The surface covered by the binder was a largely helical face of a chromosome segregation ATPase from Actinopolymorpha, with aromatic and aliphatic side chains set among polar and charged ones. The sequence used may represent a single domain of the protein. All structures and binding outcomes described here were computed predictions, not measurements.

Target sequence: MKAATPTGKAAVCARALAVQNSVGVLTAQDYTKVRNSQQNIAQVQKNLQSLQAVAPPEWKEQIAALSRAVSQLGKAIENLQGQATTAKAWQALGSAAEGVGKSTDNLRQSLSSTCPDLREGLAH

Starting minibinder, 63 residues: SSRSERRRLIREAKREFMRVLRKVIKKVERRERGEEVDEEEAEEDEEEALAALFLYLLLAANA

A model of the two together, with the target as the first chain:
């Protein structure tokens, strides 16, 4: 059984929706406030840990990749707000953003085959 | 088809973010070389890049 079983599917899909929603909140317009960014990043990481606990094995690397990308994004944002801005700091932001985008899209594709309701959840 | 359109919107948003980000990086590189940079214009470019980042990540999260 590689796909989630009927008893575990609801938990996987609910936690995947929580991850999706918290990534959306991470993009909130309060981006320039460092405190809010750290809280939003921590919430995404918490939701990813929760999903990891119930995820089938084929998703665990994708979840880990997204967690690493989100950590890199948080660090890049923090660096842009803390010190004199360098080209390397902006390049790191670009790389981190690309990583989050790619990892989110990869996980979403995997989730849509198991959790059809997530595709409709974007309309909520 | 709405999956297709959603993926296209994500690609376009990523492309736009990278375009604006390159603008910011080029201006920062000029400053690092000791060239004069209009700091108000640099701030505007940086704000544009952050807005494009928000749009890209929003679409990727909700698509």
């Amino acid at each position: 059984m590689k796909a989630a079983t009927p008893t575990g599917k609801a938990a996987v899909c609910a936690r995947a929706l929580a991850v999706q929603n918290s990534v959306g909140v991470l993009t909130a317009q309060d981006y320039t406030k460092v405190r809010n960014s750290q809280q939003n990043i921590a919430q995404v990481q918490k939701n990813l840990q929760s999903l990891q606990a119930v995820a089938p094995p084929e998703w665990k690397e994708q979840i880990a990749a997204l967690s690493r990308a989100v950590s890199q994004l948080g660090k890049a944002i923090e660096n842009l707000q803390g010190q004199a801005t360098t080209a390397k700091a902006w390049q790191a932001l670009g790389s981190a953003a690309e990583g989050v985008g790619k990892s989110t899209d990869n996980l979403r594709q995997s989730l849509s085959s198991t959790c059809p309701d997530l595709r409709e959840g974007l309309a909520h | 088809s709405s999956r297709s359109e959603r993926r296209r919107l994500i690609r376009e948003a990523k492309r736009e973010f990278m375009r604006v980000l390159r603008k910011v990086i080029k201006k920062v590189e000029r400053r690092e070389r000791g060239e004069e940079v209009d700091e108000e214009e640099a701030e505007e470019d940086e704000e544009e890049a952050l807005a494009a980042l928000f749009l890209y990540l929003l679409l990727a999260a909700n698509a």

In the starting model, binder helix 1 ran along target residues T86 to E98, placing L21, V24 and I25 against target W90. Helix 2 also met W90 and extended across target Y31, T27, V23 and V100. Each mutant was built on the best design so far, called the reference, and compared with it.

R3E+M18F, both in helix 1, was predicted to be beneficial and became the reference. Binder R3 had been near the positively charged target R119, whereas E3 had no stable contact. Position 18 exchanged a methionine against target E98 for a phenylalanine over G94, and binder L58 gained target G24. Relief of repulsion or a ring covering the exposed backbone at glycine could have helped, but the substitutions were not separated.

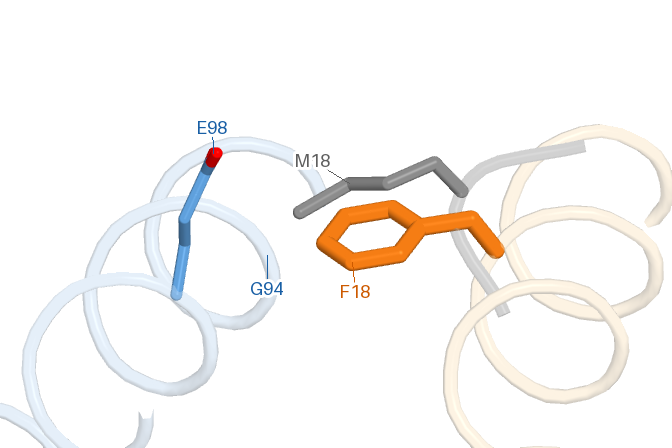
M18F near target G94 and E98, with the old side chain in gray, the new one in orange and target residues in blue. Here and below, any dashes link polar atoms that lie close in one sampled model; the text follows the consensus of the predictions, so the two can differ.

L21Q+L55R+A61M was disfavored by the calculation and dropped. Binder Q21 stayed against target W90 and hydrogen-bonded to its backbone. In helix 2, R55 lost a marginal contact with target T27, while M61 reached T104 as well as V23. Binder I25 lost target Q91, and L58 lost G24. The new hydrogen bond may not have repaid the cost of placing an amide in a nonpolar patch.

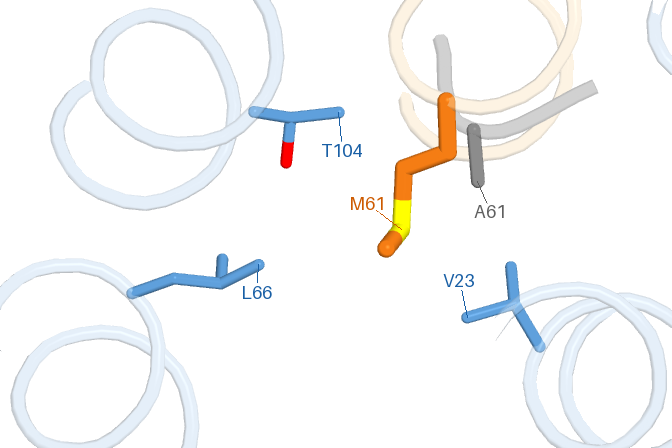
A61M with target V23, L66 and T104.

L21F+E46D was predicted to weaken binding greatly and was not kept. Binder L21 and E46, one from each helix, had both rested against target W90. The mutant could not be placed reliably on the target, so its contacts were unknown. Enlarging one side chain while shortening the other may have spoiled the fit around the tryptophan.

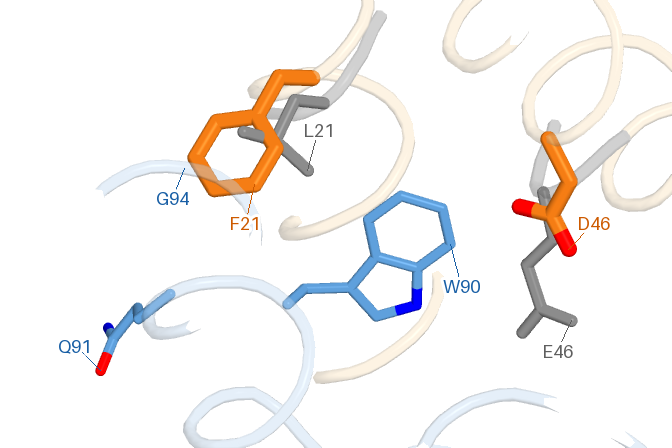
L21F+E46D with target W90, Q91 and G94.

With K26R in helix 1, predicted binding was essentially unchanged, and the reference stood. Neither lysine nor arginine engaged the target consistently, and the charge was conserved. The contact between binder L58 and target G24 disappeared at no evident cost.

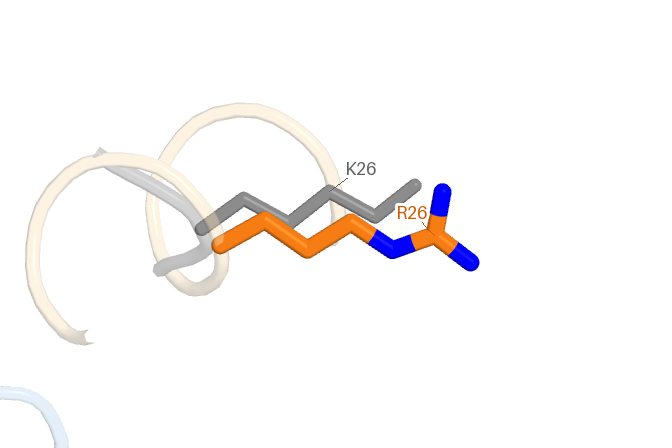
K26R, with no target residue near enough to be drawn.

The L21M+N62D mutant was expected to be a much weaker binder and was discarded. Binder M21 retained target W90 and added G94. At the end of helix 2, however, the hydrogen bond from N62 to target Q20 was gone, and D62 only grazed L122. Binder A63 also lost its backbone hydrogen bond to target R108, and L58 lost G24. A loosened C-terminus was a plausible cause, although the methionine could have contributed.

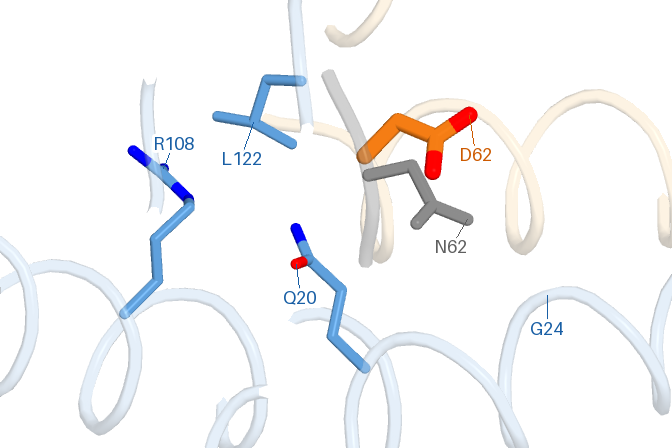
N62D with target Q20, G24, R108 and L122.

V28A+L58Y+A60L was predicted to strengthen binding, and all three substitutions were carried forward. In helix 1, the smaller A28 kept target A87 but gave up T86. In helix 2, Y58 lay against target T27 where leucine had met G24, and L60 covered G101 and T104 where alanine had hardly reached the surface. The larger side chains may have outweighed the separation of binder F17 from target G94 and of L53 from A97, though their individual effects were unresolved.

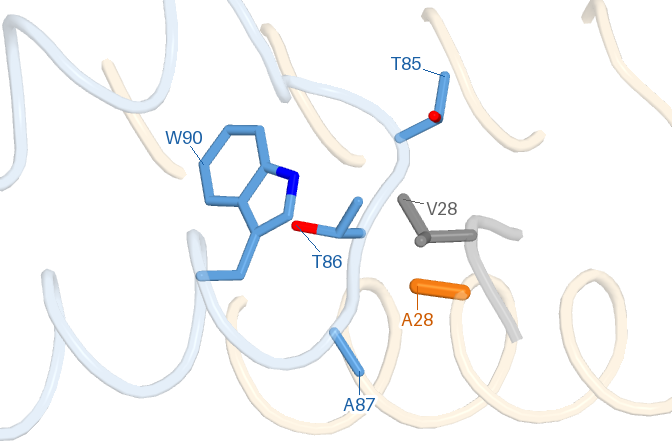
V28A with target T85, T86, A87 and W90.

N62F was favored by the calculation and entered the reference. By this stage, binder N62 made only glancing contact with target Q20, G24 and R119. Phenylalanine settled against Q20, G24 and A123, and binder F17 regained target G94. A broad ring probably covered the surface around these small glycine and alanine residues better than a loosely held amide.

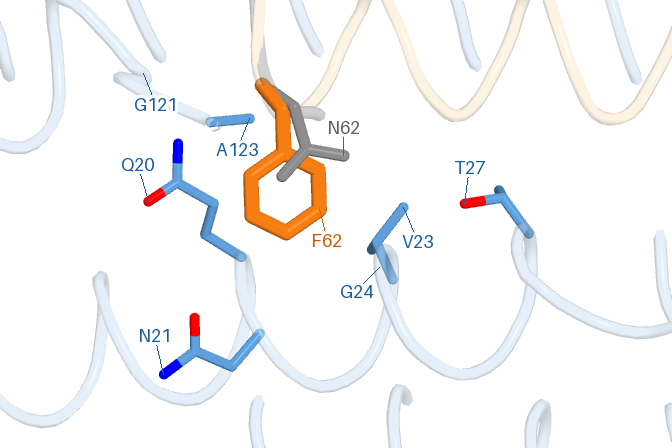
N62F with nearby target residues, including Q20, G24 and A123.

For R31K+L53D, predicted binding was reduced, so neither substitution was retained. In helix 1, K31 lost the arginine's faint contact with target T85. In helix 2, L53 had leaned on target L93, whereas D53 merely skimmed L73, L93 and A97. Aspartate was the likelier cause, since these nonpolar residues offer a carboxylate nothing to replace its bound water.

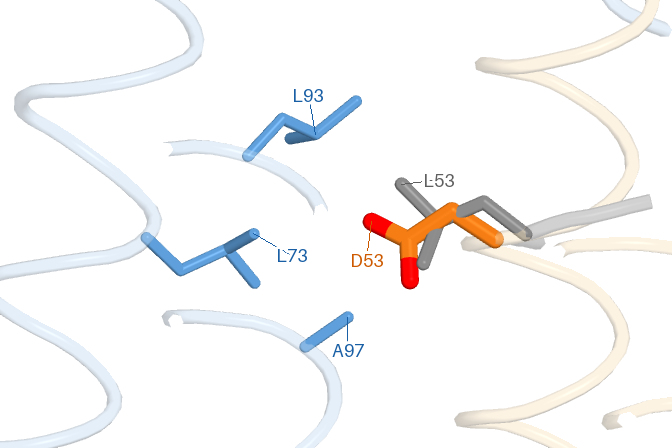
L53D with target L73, L93 and A97.

E47Y in helix 2 was predicted to be neutral and was not adopted. Glutamate and tyrosine both lay against target Y31, while binder F54 lost target L26 in the mutant. The added ring apparently offered little beyond what the glutamate already supplied.

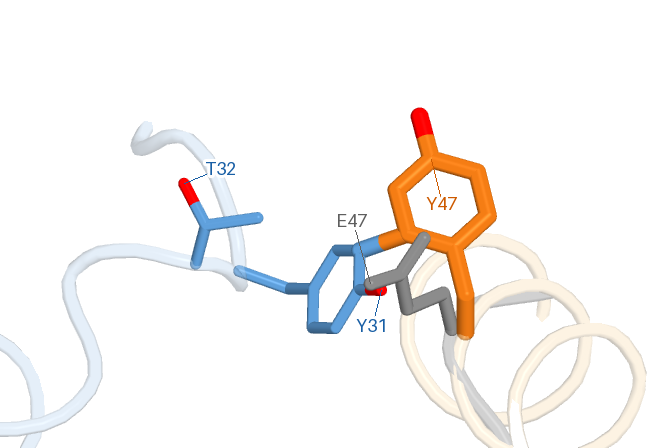
E47Y with target Y31 and T32.

A61L was predicted to be deleterious, and alanine was kept. Binder A61 had fitted against target V23 with its backbone hydrogen-bonded to Q20. Leucine lost both interactions and met T104 instead. Binder F62 picked up target V23, but F54 lost T27 and F17 lost G94. The extra bulk probably prevented the end of helix 2 from sitting as closely.

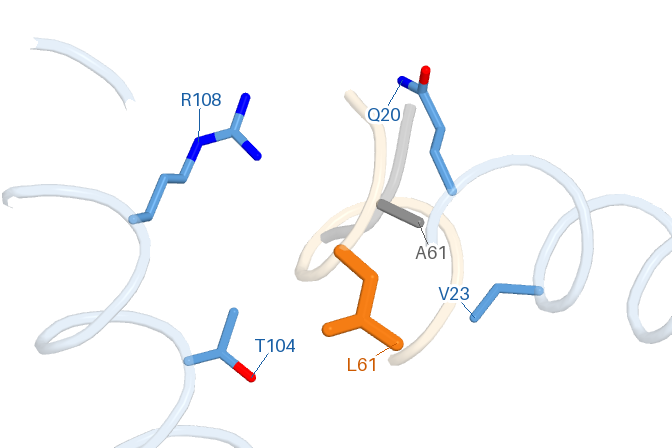
A61L with target Q20, V23, T104 and R108.

With F54L in helix 2, predicted binding improved, giving a new reference. Phenylalanine had contacted target L26, T27 and Y31, whereas leucine met Q29, Y31 and V34. Along the same helix, E46 formed a salt bridge with target R35, L50 reached V34 and L60 reached V100, although binder F17 lost target G94. These distributed gains suggested that the smaller, branched side chain let the whole helix seat better.

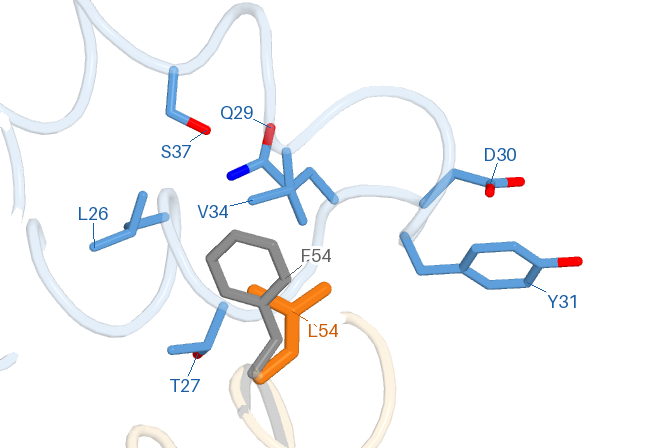
F54L with nearby target residues, including L26, T27, Q29, Y31 and V34.

L21A was predicted to weaken binding and was rejected. Binder L21 had pressed against target W90, but alanine made no lasting target contact. New contacts from binder A49 to W90 and from F17 to target G94 evidently did not compensate. This single substitution suggested that position 21 needed enough nonpolar reach to meet the tryptophan.

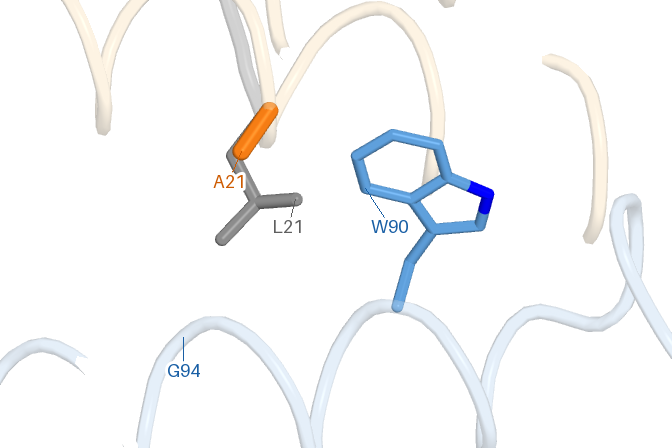
L21A with target W90 and G94.

F17D+L50M was strongly disfavored by the calculation and set aside. F17 in helix 1 had covered target L93 and A97, while aspartate scarcely reached A97. M50 in helix 2 held target W90 but lost V34. The salt bridge from binder K14 to target E98 also disappeared, as did the contacts of binder A51 with Y31 and L54 with Q29. Replacing a ring with a charge over nonpolar surface probably did much of the damage, but that change was not tested alone.

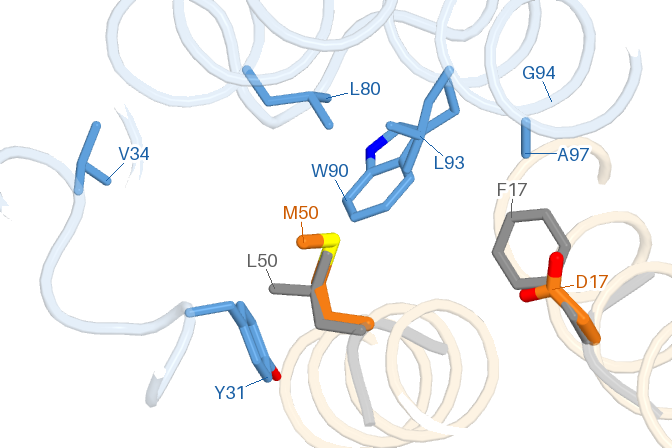
F17D+L50M with nearby target residues, including V34, W90, L93 and A97.

E3I left predicted binding about the same, and E3 stayed in the reference. The glutamate had only brushed target R108, and isoleucine found no consistent partner. This peripheral binder position therefore did not appear to need a negative charge.

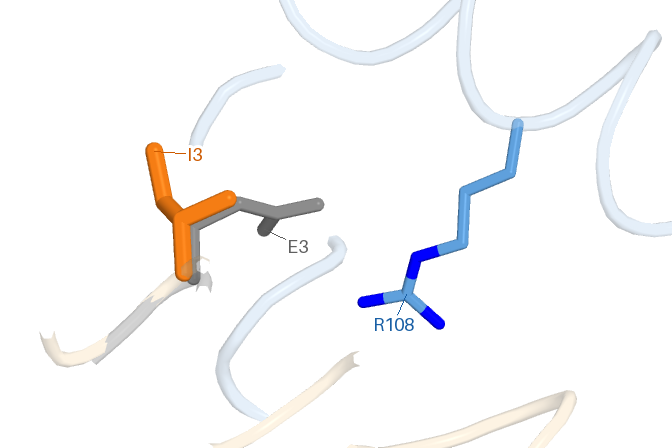
E3I with target R108.

K14D in helix 1 was predicted to be neutral and was not carried forward. Aspartate removed the lysine's salt bridge to target E98 and made no stable contact of its own. The bridge may have been worth little, as is common for ion pairs that compete with water.

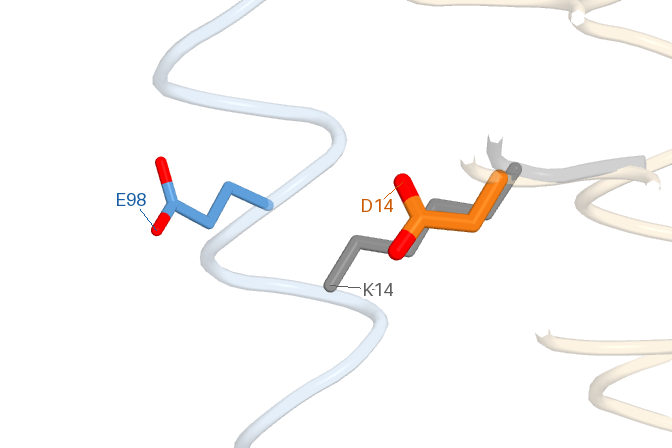
K14D with target E98.

For L21D+L57V+L60F, predicted binding was sharply reduced, and the reference was retained. Binder D21 kept only a tenuous contact with target W90 and its neighbors. In helix 2, V57 met target T27 instead of V100, while F60 left V100 for T104 and D105, keeping G101. Several contacts appeared elsewhere, including binder L53 with target L73, but the K14 salt bridge broke. A charge beside W90 and the uncovering of V100 were both plausible causes.

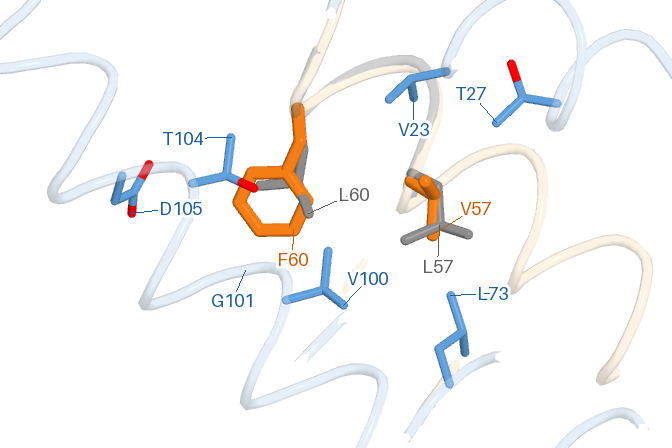
L57V+L60F with nearby target residues, including T27, V100, G101, T104 and D105.

The I25K+L53V mutant was expected to be a weaker binder and was dropped. Binder K25 stayed against target Q91 and hydrogen-bonded to it, but lacked the isoleucine's contact with W90. The shorter V53 lost target L93 and only grazed A97. Binder L54 also lost target Q29, while F17 regained G94. The polar gain seemed insufficient to offset the lost hydrophobic packing.

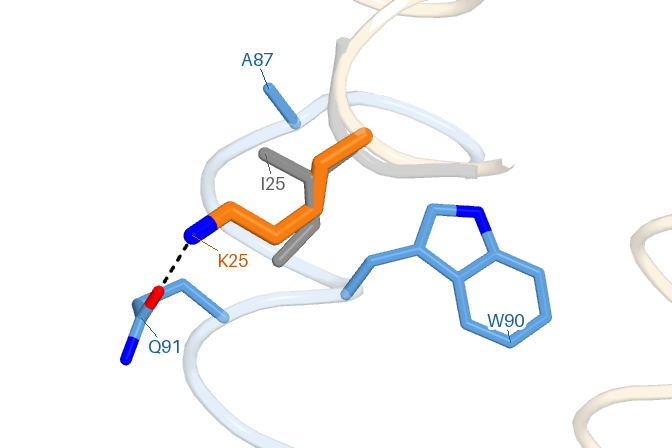
I25K with target A87, W90 and Q91.

A63K, at the binder's nonhelical C-terminus, was predicted to be deleterious and was not kept. Alanine had lightly touched target R108 and L122, while lysine lay loosely near R108 and R119. Binder L60 shifted from target V100 to T104. Repulsion from the arginines was possible, but such faint contacts did not clearly explain the result.

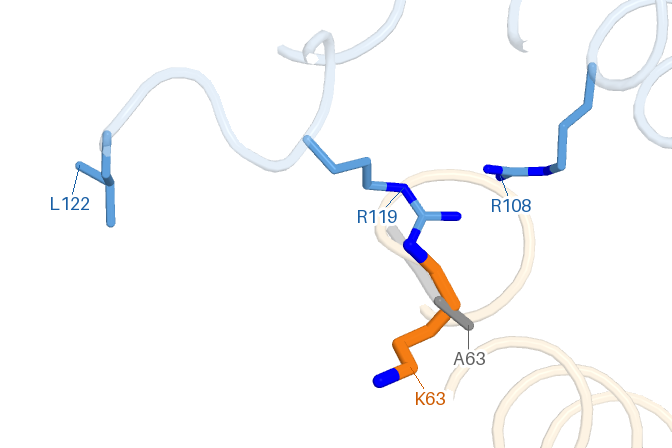
A63K with target R108, R119 and L122.

R6M+E47L was predicted to weaken binding substantially, leaving the reference in place. M6 in helix 1 removed a positive charge near target R108 without making a stable contact, and L47 kept target Y31 while adding T32. Binder E3 gained a salt bridge to target R119 and L60 gained T104, while L54 lost Q29. These contacts did not account for so large a decline.

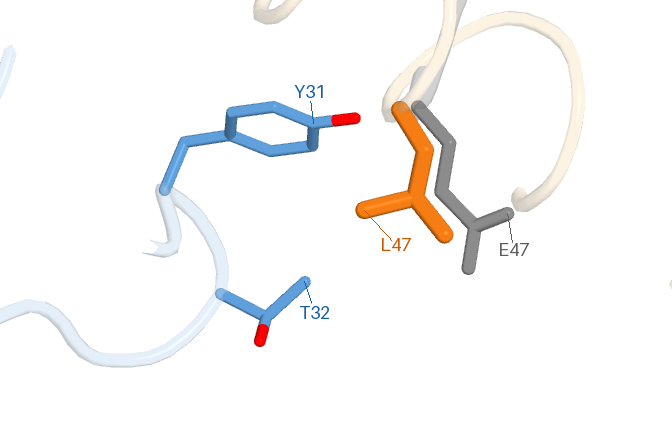
E47L with target Y31 and T32.

The best design overall was the reference established by F54L, carrying R3E+M18F+V28A+F54L+L58Y+A60L+N62F. It was expected to be a much stronger binder than the starting design, and its interface was modelled with confidence.

Final sequence: SSESERRRLIREAKREFFRVLRKVIKKAERRERGEEVDEEEAEEDEEEALAALLLYLYLLAFA

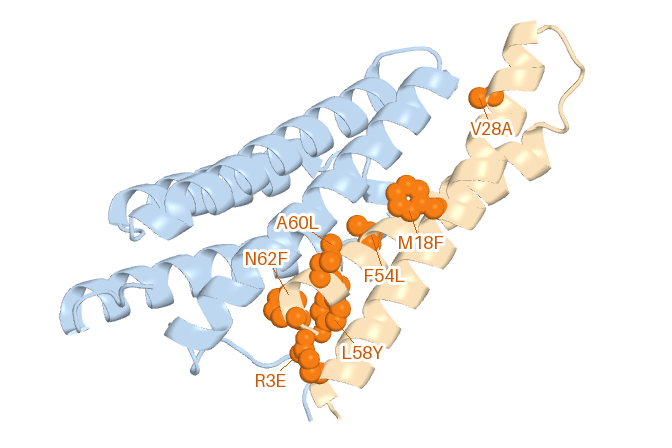
The whole final complex, with the target in pale blue, the binder in pale orange and side chains that differ from the start as orange spheres.

The predictions favored a continuous, well-fitted nonpolar face across both binder helices. Binder L21, V24, I25, E46 and L50 surrounded target W90, and every mutant that replaced the leucine at position 21 was disfavored, although only alanine was tested alone. Hydrophobic binder residues F17 and L53 covered target L93, while L57 and L60 covered V100. Preferred size depended on the site: leucine over phenylalanine at position 54 beside target Y31 and V34, alanine over leucine at 61 beside V23, and phenylalanine over asparagine at 62 beside Q20 and G24. Binder F18, Y58 and L60 were favored only as parts of combinations.

The calculations generally disfavored mutants that put charges into this face at binder positions 17, 21, 25 or 53, always alongside other substitutions, and they also disfavored a C-terminal lysine near the target's arginines. The single substitutions tried at positions 3, 14, 26 and 47 made little predicted difference, even when a salt bridge was lost. For this surface, the predictions favored preserving the packing around target W90 and matching the size of each hydrophobic side chain to the space available.